Interviewer: How does a nanobody grip a surface where greasy side chains sit right beside charged ones?

Designer: It has to cover the nonpolar parts without stranding polar groups away from water. Here the target is a cupin domain-containing protein from Alphaproteobacteria, whose strands mix aromatic rings with glutamates and are bordered by largely polar loops. Every structure and effect we discuss is computed, not measured.

Interviewer: The target sequence is: MTDWLKSLSYFRDNLGADGKPFFMGMAHGSMTVELYKPVGRDLQMPHAQDELYIVIAGSGTFSKAGELRPFAPGDVIFVEAGLEHRFESFSEDFETWVIFWGPKGGEPA

The starting nanobody is: QVQLQESGGGLVQPGGSLRLSCAASGTISSFHEIGWYRQAPGKERELVASILYNDDTNYAESVEGRFTISRDNVKNTLYLQMNSLKPEDTAMYYCRDHWGSSWGQGTQVTVSS

The predicted pose of the binder on its target:
């Protein structure tokens, strides 16, 4: 591992390659760190691993398993593996860290 | 937007096999999780199989042991090998990354008895 600190600008500079609203800029074992900046709609499907969002900028509403809650910069959002979730609305400047980690189906409680 | 284009569907008899392909417009290894979903008429879309960036795989219980997901990073192509097909596997099949940037037109698989 040649680089254990990667700046937000590093992730931002790589965002948008091939039209992707995300960039996976760090990985170790089961864990990845991505920058996510959706355009238009967030149409994501449930995923195999546990997930954290750490909101960098912007505000909006997030749904998880049918419950809708507002979010703001600096908020941390946890999503268990397999749960339906999405950013239902978000401001133009919305941008978030995304960390996936752990076994398929999530960590035991 | 990432573009994913499905192909390889068709009409097959029960017990038959098909191999689906999904051509990516960019580097397929950059996806944390990419997979195949299906939707039968009147039913919800469901995950069929997915593959993580580290090559770990995930399968729906109904297809485990019969379907195999694989990825070719040189060709930027995702595959789904479908063996021992059943009428219940009849659906439109889509490939998607976990962010769901776009749905393509899909590829129809029809298993007729």
């Amino acid at each position: 591992m040649t680089d254990w600190l990667k700046s937000l600008s590093y992730f931002r500079d790589n965002l948008g390659a091939d039209g992707k609203p995300f960039f996976m800029g760090m990985a170790h074992g089961s864990m990845t760190v991505e920058l996510y900046k959706p355009v238009g709609r967030d149409l994501q499907m449930p995923h195999a691993q546990d997930e954290l969002y750490i909101v960098i900028a912007g505000s909006g509403t997030f749904s998880k398993a049918g419950e809708l809650r507002p979010f703001a910069p600096g908020d941390v959002i946890f999503v268990e593996a397999g749960l339906e979730h999405r950013f239902e609305s978000f401001s133009e400047d919305f941008e978030t860290w995304v960390i996936f980690w752990g076994p398929k189906g999530g960590e035991p409680a | 937007q990432v573009q994913l284009q499905e192909s390889g569907g068709g009409l097959v008899q029960p017990g038959g096999s098909l191999r689906l392909s999904c051509a990516a417009s960019g580097t397929i290894s950059s996806f944390h999780e990419i997979g195949w979903y299906r939707q039968a008429p009147g039913k919800e879309r469901e995950l069929v199989a997915s593959i993580l960036y580290n090559d770990d795989t995930n399968y729906a219980e109904s297809v485990e042991g019969r379907f195999t997901i694989s990825r070719d990073n040189v060709k930027n192509t995702l595959y789904l090998q479908m063996n021992s097909l059943k009428p219940e596997d009849t659906a439109m099949y889509y490939c998607r990354d976990h962010w769901g940037s776009s749905w393509g037109q899909g590829t129809q698989v029809t298993v007729s008895s």

Numbering is sequential along each chain, not by an antibody scheme, and each round is compared with the parent, the best design so far. What do Ser30Glu, Asn58Trp and Asp97Asn do?

Designer: Ser30 in CDR1 hydrogen-bonds to target Lys20, Asn58 in CDR2 rests against target Lys104, and Asp97 in CDR3 grazes target Phe22. The combination is a predicted loss. Glu30 forms a salt bridge with Lys20, and Trp58 adds target Ala48, but Glu30 also sits near target Asp18, where repulsion may outweigh those additions.

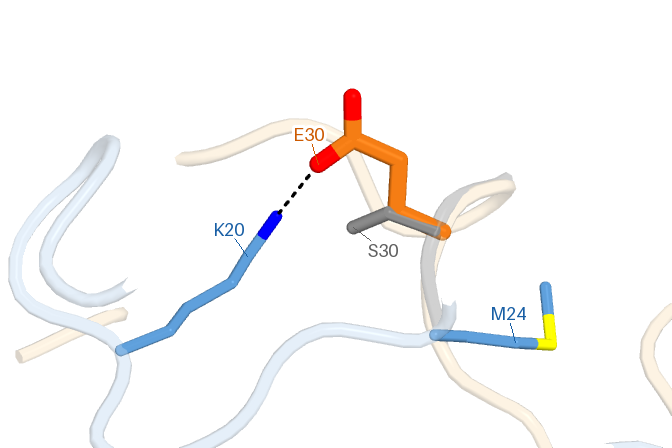
Ser30Glu, with the old side chain gray, the new one orange, and target Lys20 and Met24 blue. Each close-up shows one of several predicted models, with close polar atoms joined by dashes; the text follows the consensus of the predictions, so the two can differ.

Interviewer: What about Arg96Tyr with Trp99Phe, in CDR3?

Designer: Arg96 meets target Met45 and bonds to the Leu43 backbone. Trp99 lies among target Phe22, Tyr36, Tyr53 and Phe100, hydrogen-bonding to Glu34. The pair is predicted to stabilize the complex and is carried forward. Tyr96 bonds to the Met45 backbone, Phe99 keeps much of the aromatic packing, and binder His98 takes over the bond to Glu34. The smaller ring may let the histidine move in, though neither mutation is tested alone.

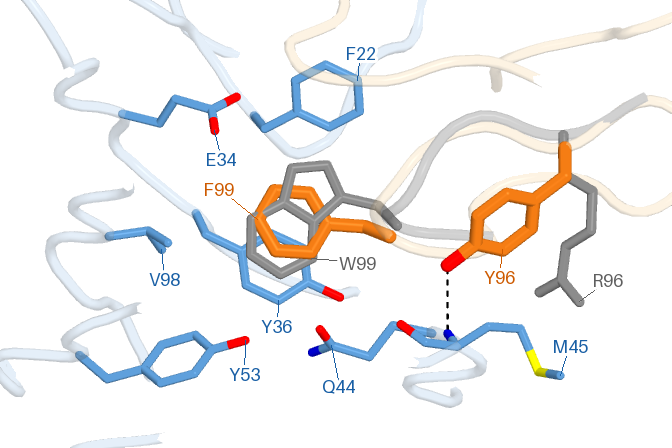
Trp99Phe and Arg96Tyr with target Phe22, Glu34, Tyr36 and Met45.

Interviewer: And Ser29Asn?

Designer: Ser29 in CDR1 only brushes target Met24. Predicted binding is essentially unchanged, so the parent stays. Asparagine makes the same marginal contact, which probably explains the indifference.

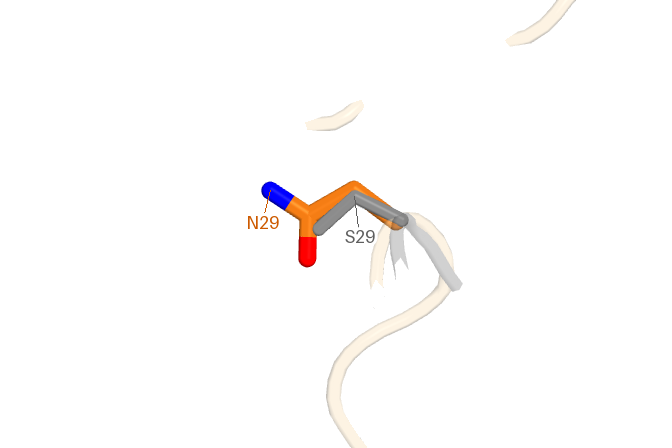
Ser29Asn, with no target residue near enough to draw.

Interviewer: Ser30Asp, Glu33Phe and Tyr96Phe together?

Designer: Ser30 bonds to target Lys20, Glu33 in CDR1 skims target His47 and Ala48, and Tyr96 bonds to the target's Met45 backbone. This is a large predicted loss. The variant has no reliable modelled pose, so contacts cannot explain it.

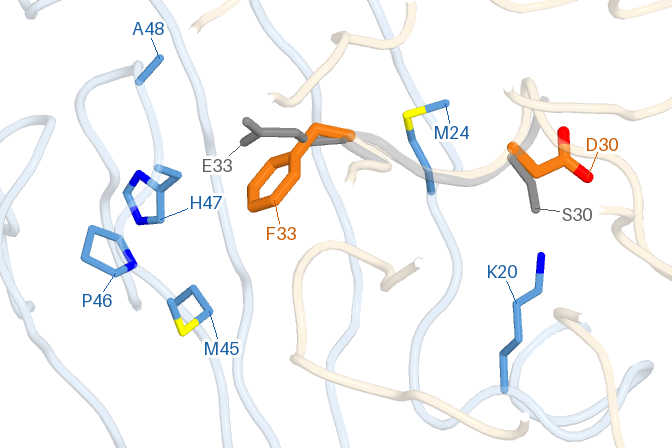
Ser30Asp and Glu33Phe with target Lys20, Met24, His47 and Ala48.

Interviewer: How does Ser29Phe with Glu33Lys fare?

Designer: Both original residues touch the target lightly, at Met24 and at His47 and Ala48 respectively. The variant is expected to be a much weaker binder, and its placement is again uncertain. This round and the previous one both replace Glu33, which casts suspicion on that change without isolating it.

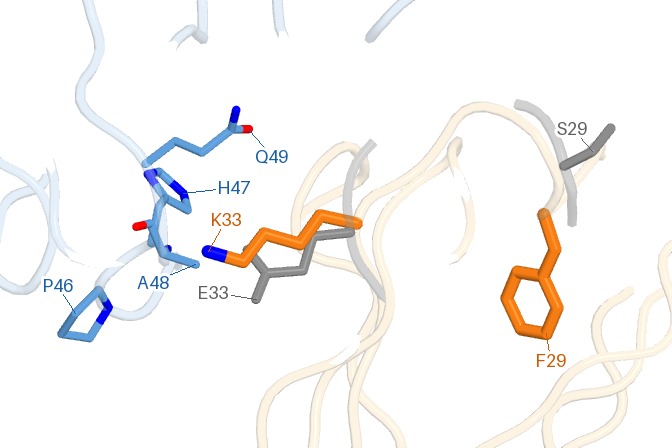
Glu33Lys and Ser29Phe laid onto the parent's pose, beside target Pro46, His47, Ala48 and Gln49.

Interviewer: Thr27Arg and Gly100Met?

Designer: The backbone of Thr27 in CDR1 bonds to target Asp18 and Lys20, while Gly100 in CDR3 just reaches target Leu43 and Gln44. These mutations are predicted to destabilize the complex. Arg27 trades those bonds for a salt bridge with Asp18, and the binder's framework Trp103 loses its bond to the Leu43 backbone. The charge pair may not repay the lost hydrogen bonds.

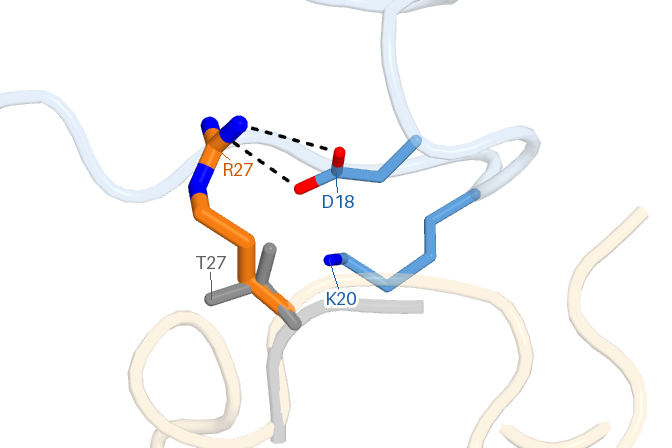
Thr27Arg with target Asp18 and Lys20.

Interviewer: What does His32Arg do alone?

Designer: His32 in CDR1 hydrogen-bonds to target Thr32 and Gln49 and leans on target Phe100. Arginine brings a predicted loss. It reaches target Glu34 for a salt bridge but gives up the Thr32 bond, and CDR2 loses contacts too. The compact ring probably fits this spot better.

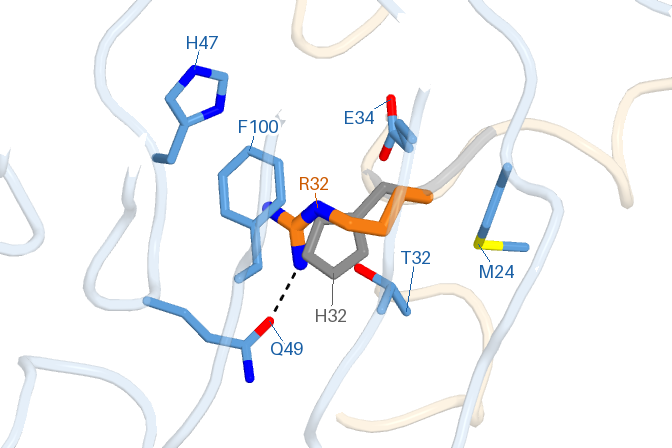
His32Arg among target Thr32, Glu34, Gln49 and Phe100.

Interviewer: Asp97Asn with Phe99Leu?

Designer: Asp97 grazes target Phe22, while Phe99 nestles against target Phe22, Tyr36, Gln44 and Val98. The result is expected to be a weaker binder. Asn97 remains peripheral, and Leu99 keeps Phe22 and Tyr36 but loses Gln44 and Val98. Leucine probably fills this pocket less well than a flat ring.

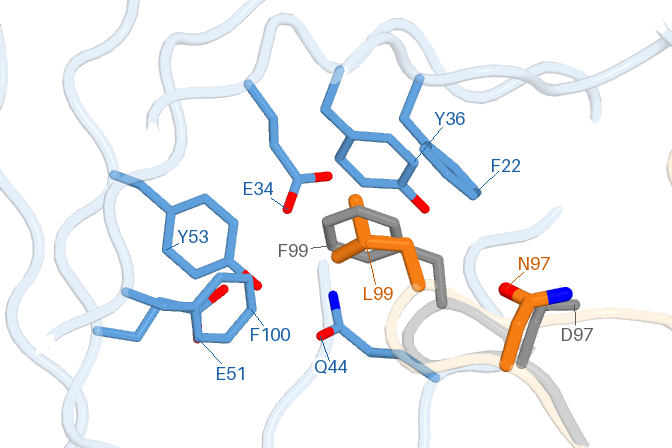
Phe99Leu and Asp97Asn with target Phe22, Tyr36, Gln44 and Phe100.

Interviewer: And Leu52Phe, in CDR2?

Designer: Leu52 rests against target Gln49. Phenylalanine gives a predicted gain and joins the parent. The ring makes only glancing contact with target Ala48 and Gln49 in this model, so the contacts leave the gain unexplained.

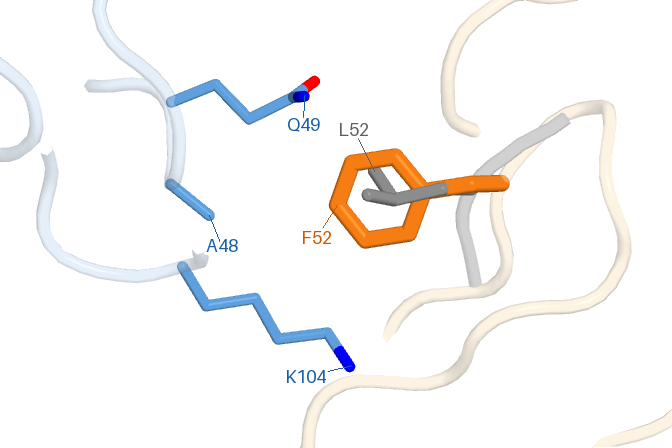
Leu52Phe with target Ala48, Gln49 and Lys104.

Interviewer: What happens with Gly100Leu?

Designer: Gly100 lies at the edge of target Leu43 and Gln44. The mutation is predicted to destabilize the complex. Leucine settles against target Phe22 instead, while binder Ser101 loses target Pro21 and binder Trp103 loses Leu43. As with methionine, a bulky side chain may shift the end of CDR3.

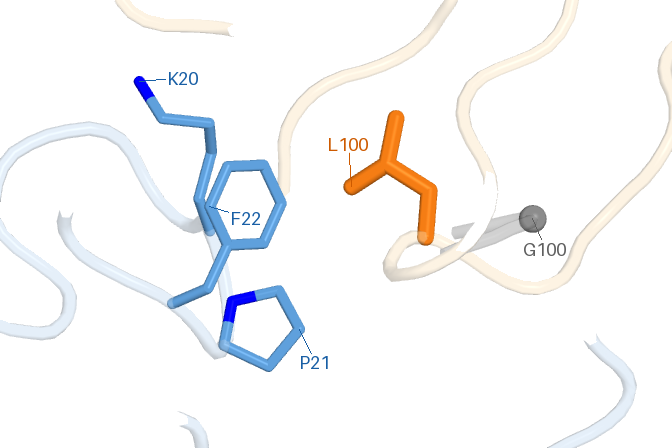
Gly100Leu, with the old binder laid onto the new pose, near target Lys20, Pro21 and Phe22.

Interviewer: Gly26Lys, Ser30Phe and Asp97Val?

Designer: Gly26 in CDR1 skims target Asp18 and Lys20, Ser30 bonds to that lysine, and Asp97 brushes target Phe22. The predicted loss is large. Lys26 engages target Asp18 and Gly19, but Phe30 and Val97 make little contact, and binder Val2 loses its backbone bond to Gly19. Removing the serine's hydrogen bond may contribute.

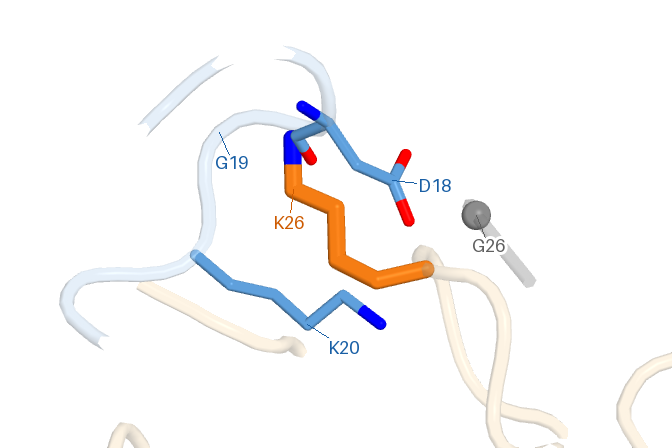
Gly26Lys with target Asp18, Gly19 and Lys20.

Interviewer: How about Tyr53His with His98Val?

Designer: The binder's Tyr53, in CDR2, covers target Met24, Ala27 and Thr32 and bonds to the Gly29 backbone. His98 contacts target Phe22 and Phe100 and bonds to Glu34. The pair is predicted to destabilize the complex greatly. His53 keeps the Gly29 bond but loses Ala27, while Val98 meets target Met45 and His47 instead of the histidine's partners. Losing the Glu34 bond is a plausible cost.

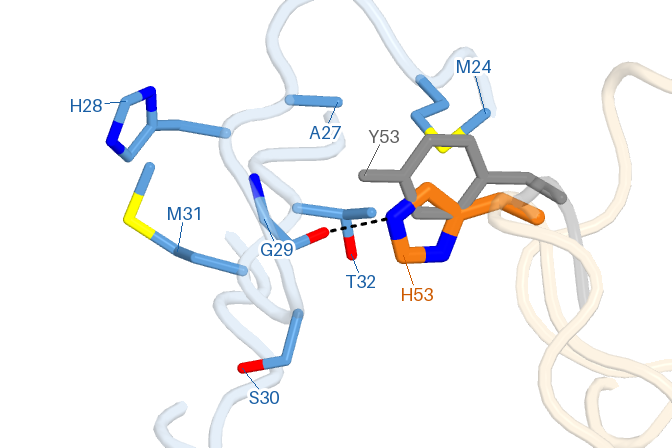
Tyr53His with target Met24, Ala27, Gly29 and Thr32.

Interviewer: Thr27Ile, Tyr53Trp and His98Pro?

Designer: Thr27 bonds to target Asp18 and Lys20, Tyr53 covers the target's Met24 patch, and His98 holds target Glu34. A much weaker binder is expected. Ile27 loses its bonds, Trp53 keeps the packing without the bond to target Gly29, and Pro98 lies against target Met45. Proline cannot donate a hydrogen bond to Glu34, which may be part of the problem.

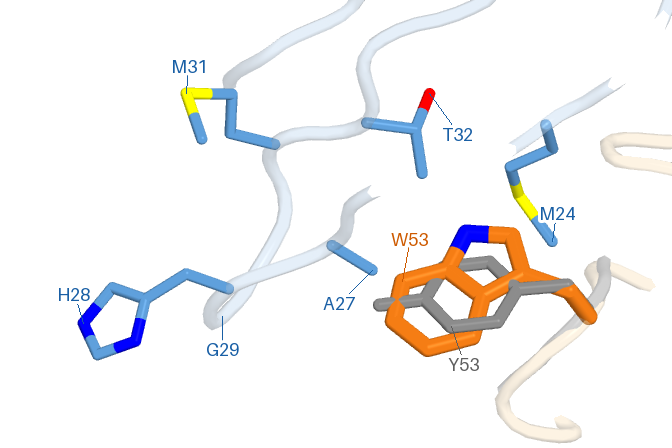
Tyr53Trp with target Met24, Ala27, Gly29 and Thr32.

Interviewer: Gly26Thr, Tyr53Phe and Asp97Pro?

Designer: Gly26 hardly reaches target Asp18 and Lys20, Tyr53 has its patch and its bond to target Gly29, and Asp97 grazes target Phe22. This variant is expected to be a stronger binder and becomes the parent. Thr26 hydrogen-bonds to Asp18 and Lys20, replacing backbone bonds from binder Thr27. Phe53 keeps the packing, suggesting that the hydroxyl is dispensable. Pro97 has no steady target contact but might stiffen CDR3. The credit belongs to the set.

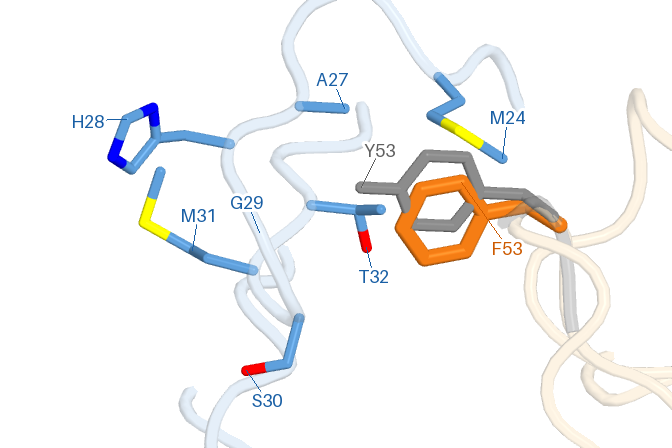
Tyr53Phe with target Met24, Ala27, Gly29 and Thr32.

Interviewer: What of Phe31Glu, Asn54Asp and Tyr96Glu?

Designer: Phe31 in CDR1 lies against target Phe22, Asn54 in CDR2 brushes target Gly29 and Ser30, and Tyr96 covers target Leu43 and Met45. Together the mutations give a large predicted loss. Glu31 gains a salt bridge with target Lys20, but Asp54 and Glu96 hold no lasting contact, and binder Thr26 loses its bonds. A carboxylate probably suits the leucine and methionine surface poorly.

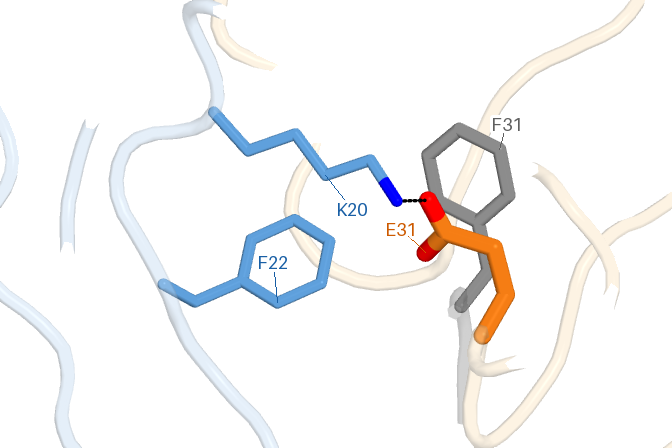
Phe31Glu with target Lys20 and Phe22.

Interviewer: His98Tyr with Phe99Trp?

Designer: His98 bonds to target Glu34, and Phe99 fills the aromatic pocket. These mutations are predicted to destabilize the complex severely. Tyr98 touches target His47 and Phe100 without bonding to Glu34, and Trp99 lacks the contacts with target Gln44 and Tyr53. Two enlarged neighbours may crowd each other.

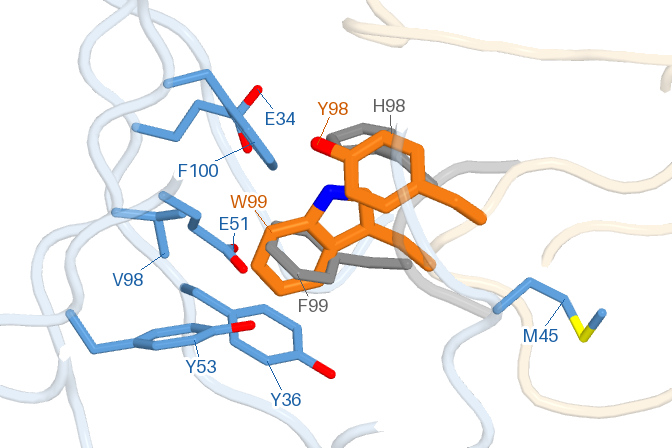
Phe99Trp and His98Tyr with target Glu34, Tyr36, Met45 and Phe100.

Interviewer: And Ser30Asp with His98Met?

Designer: Ser30 bonds to target Lys20, and His98 lies against target Phe22, Glu34 and Phe100. The outcome is a large predicted loss. Asp30 forms a salt bridge with Lys20 as binder Thr26 loses its bond there, and Met98 contacts only target His47. Methionine probably cannot replace the histidine's mix of packing and hydrogen bonding, though either mutation could be responsible.

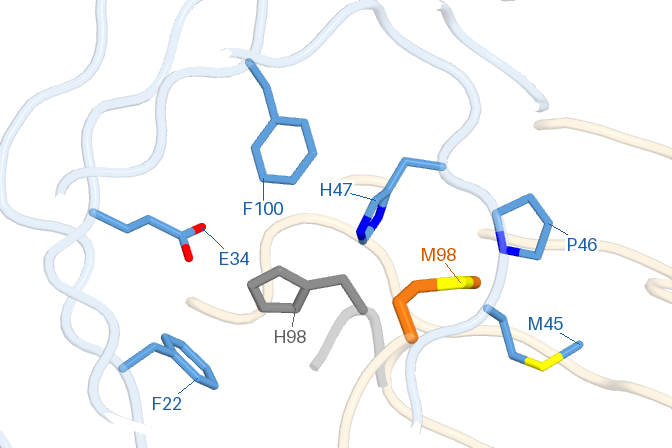
His98Met with target Phe22, Glu34, His47 and Phe100.

Interviewer: Which design is best overall?

Designer: The one carrying Gly26Thr, Leu52Phe, Tyr53Phe, Arg96Tyr, Asp97Pro and Trp99Phe, which is expected to be a much stronger binder than the start and has a confidently modelled interface.

Its sequence is: QVQLQESGGGLVQPGGSLRLSCAASTTISSFHEIGWYRQAPGKERELVASIFFNDDTNYAESVEGRFTISRDNVKNTLYLQMNSLKPEDTAMYYCYPHFGSSWGQGTQVTVSS

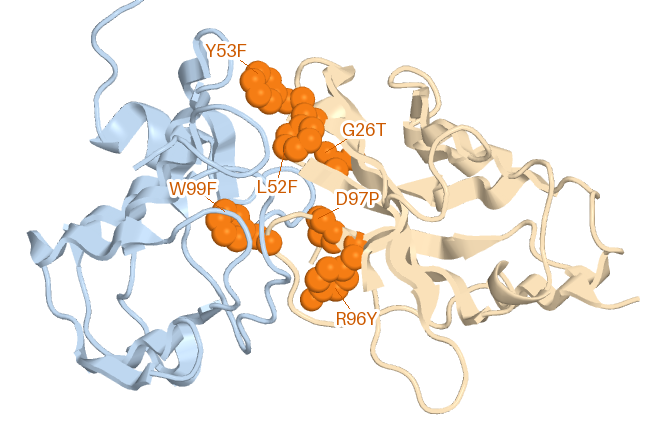
The whole final complex, with the target pale blue, the binder pale orange, and side chains that differ from the start as orange spheres.

Interviewer: So what does this target want from a binder?

Designer: At the centre, the predictions favor Phe99 in the aromatic pocket, with two compact hydrogen-bonding rings nearby: His98 for target Glu34, and His32 for target Thr32 and Gln49. Around them they favor aromatic side chains, with Phe31 on target Phe22, Phe52 by target Gln49, Phe53 on target Met24 and Ala27, and Tyr96 on target Leu43 and Met45. Small hydroxyl-bearing residues, Thr26 and Ser30, suit the target loop carrying Asp18 and Lys20.

The predictions argue against bulk at binder position 100 and arginine at 32. They also disfavor replacing binder Thr27, Ser30, Glu33 or His98, though that evidence comes only from combined mutations. Every variant that adds a salt bridge is a predicted loss, so they favor preserving close packing and hydrogen bonds over adding charge pairs.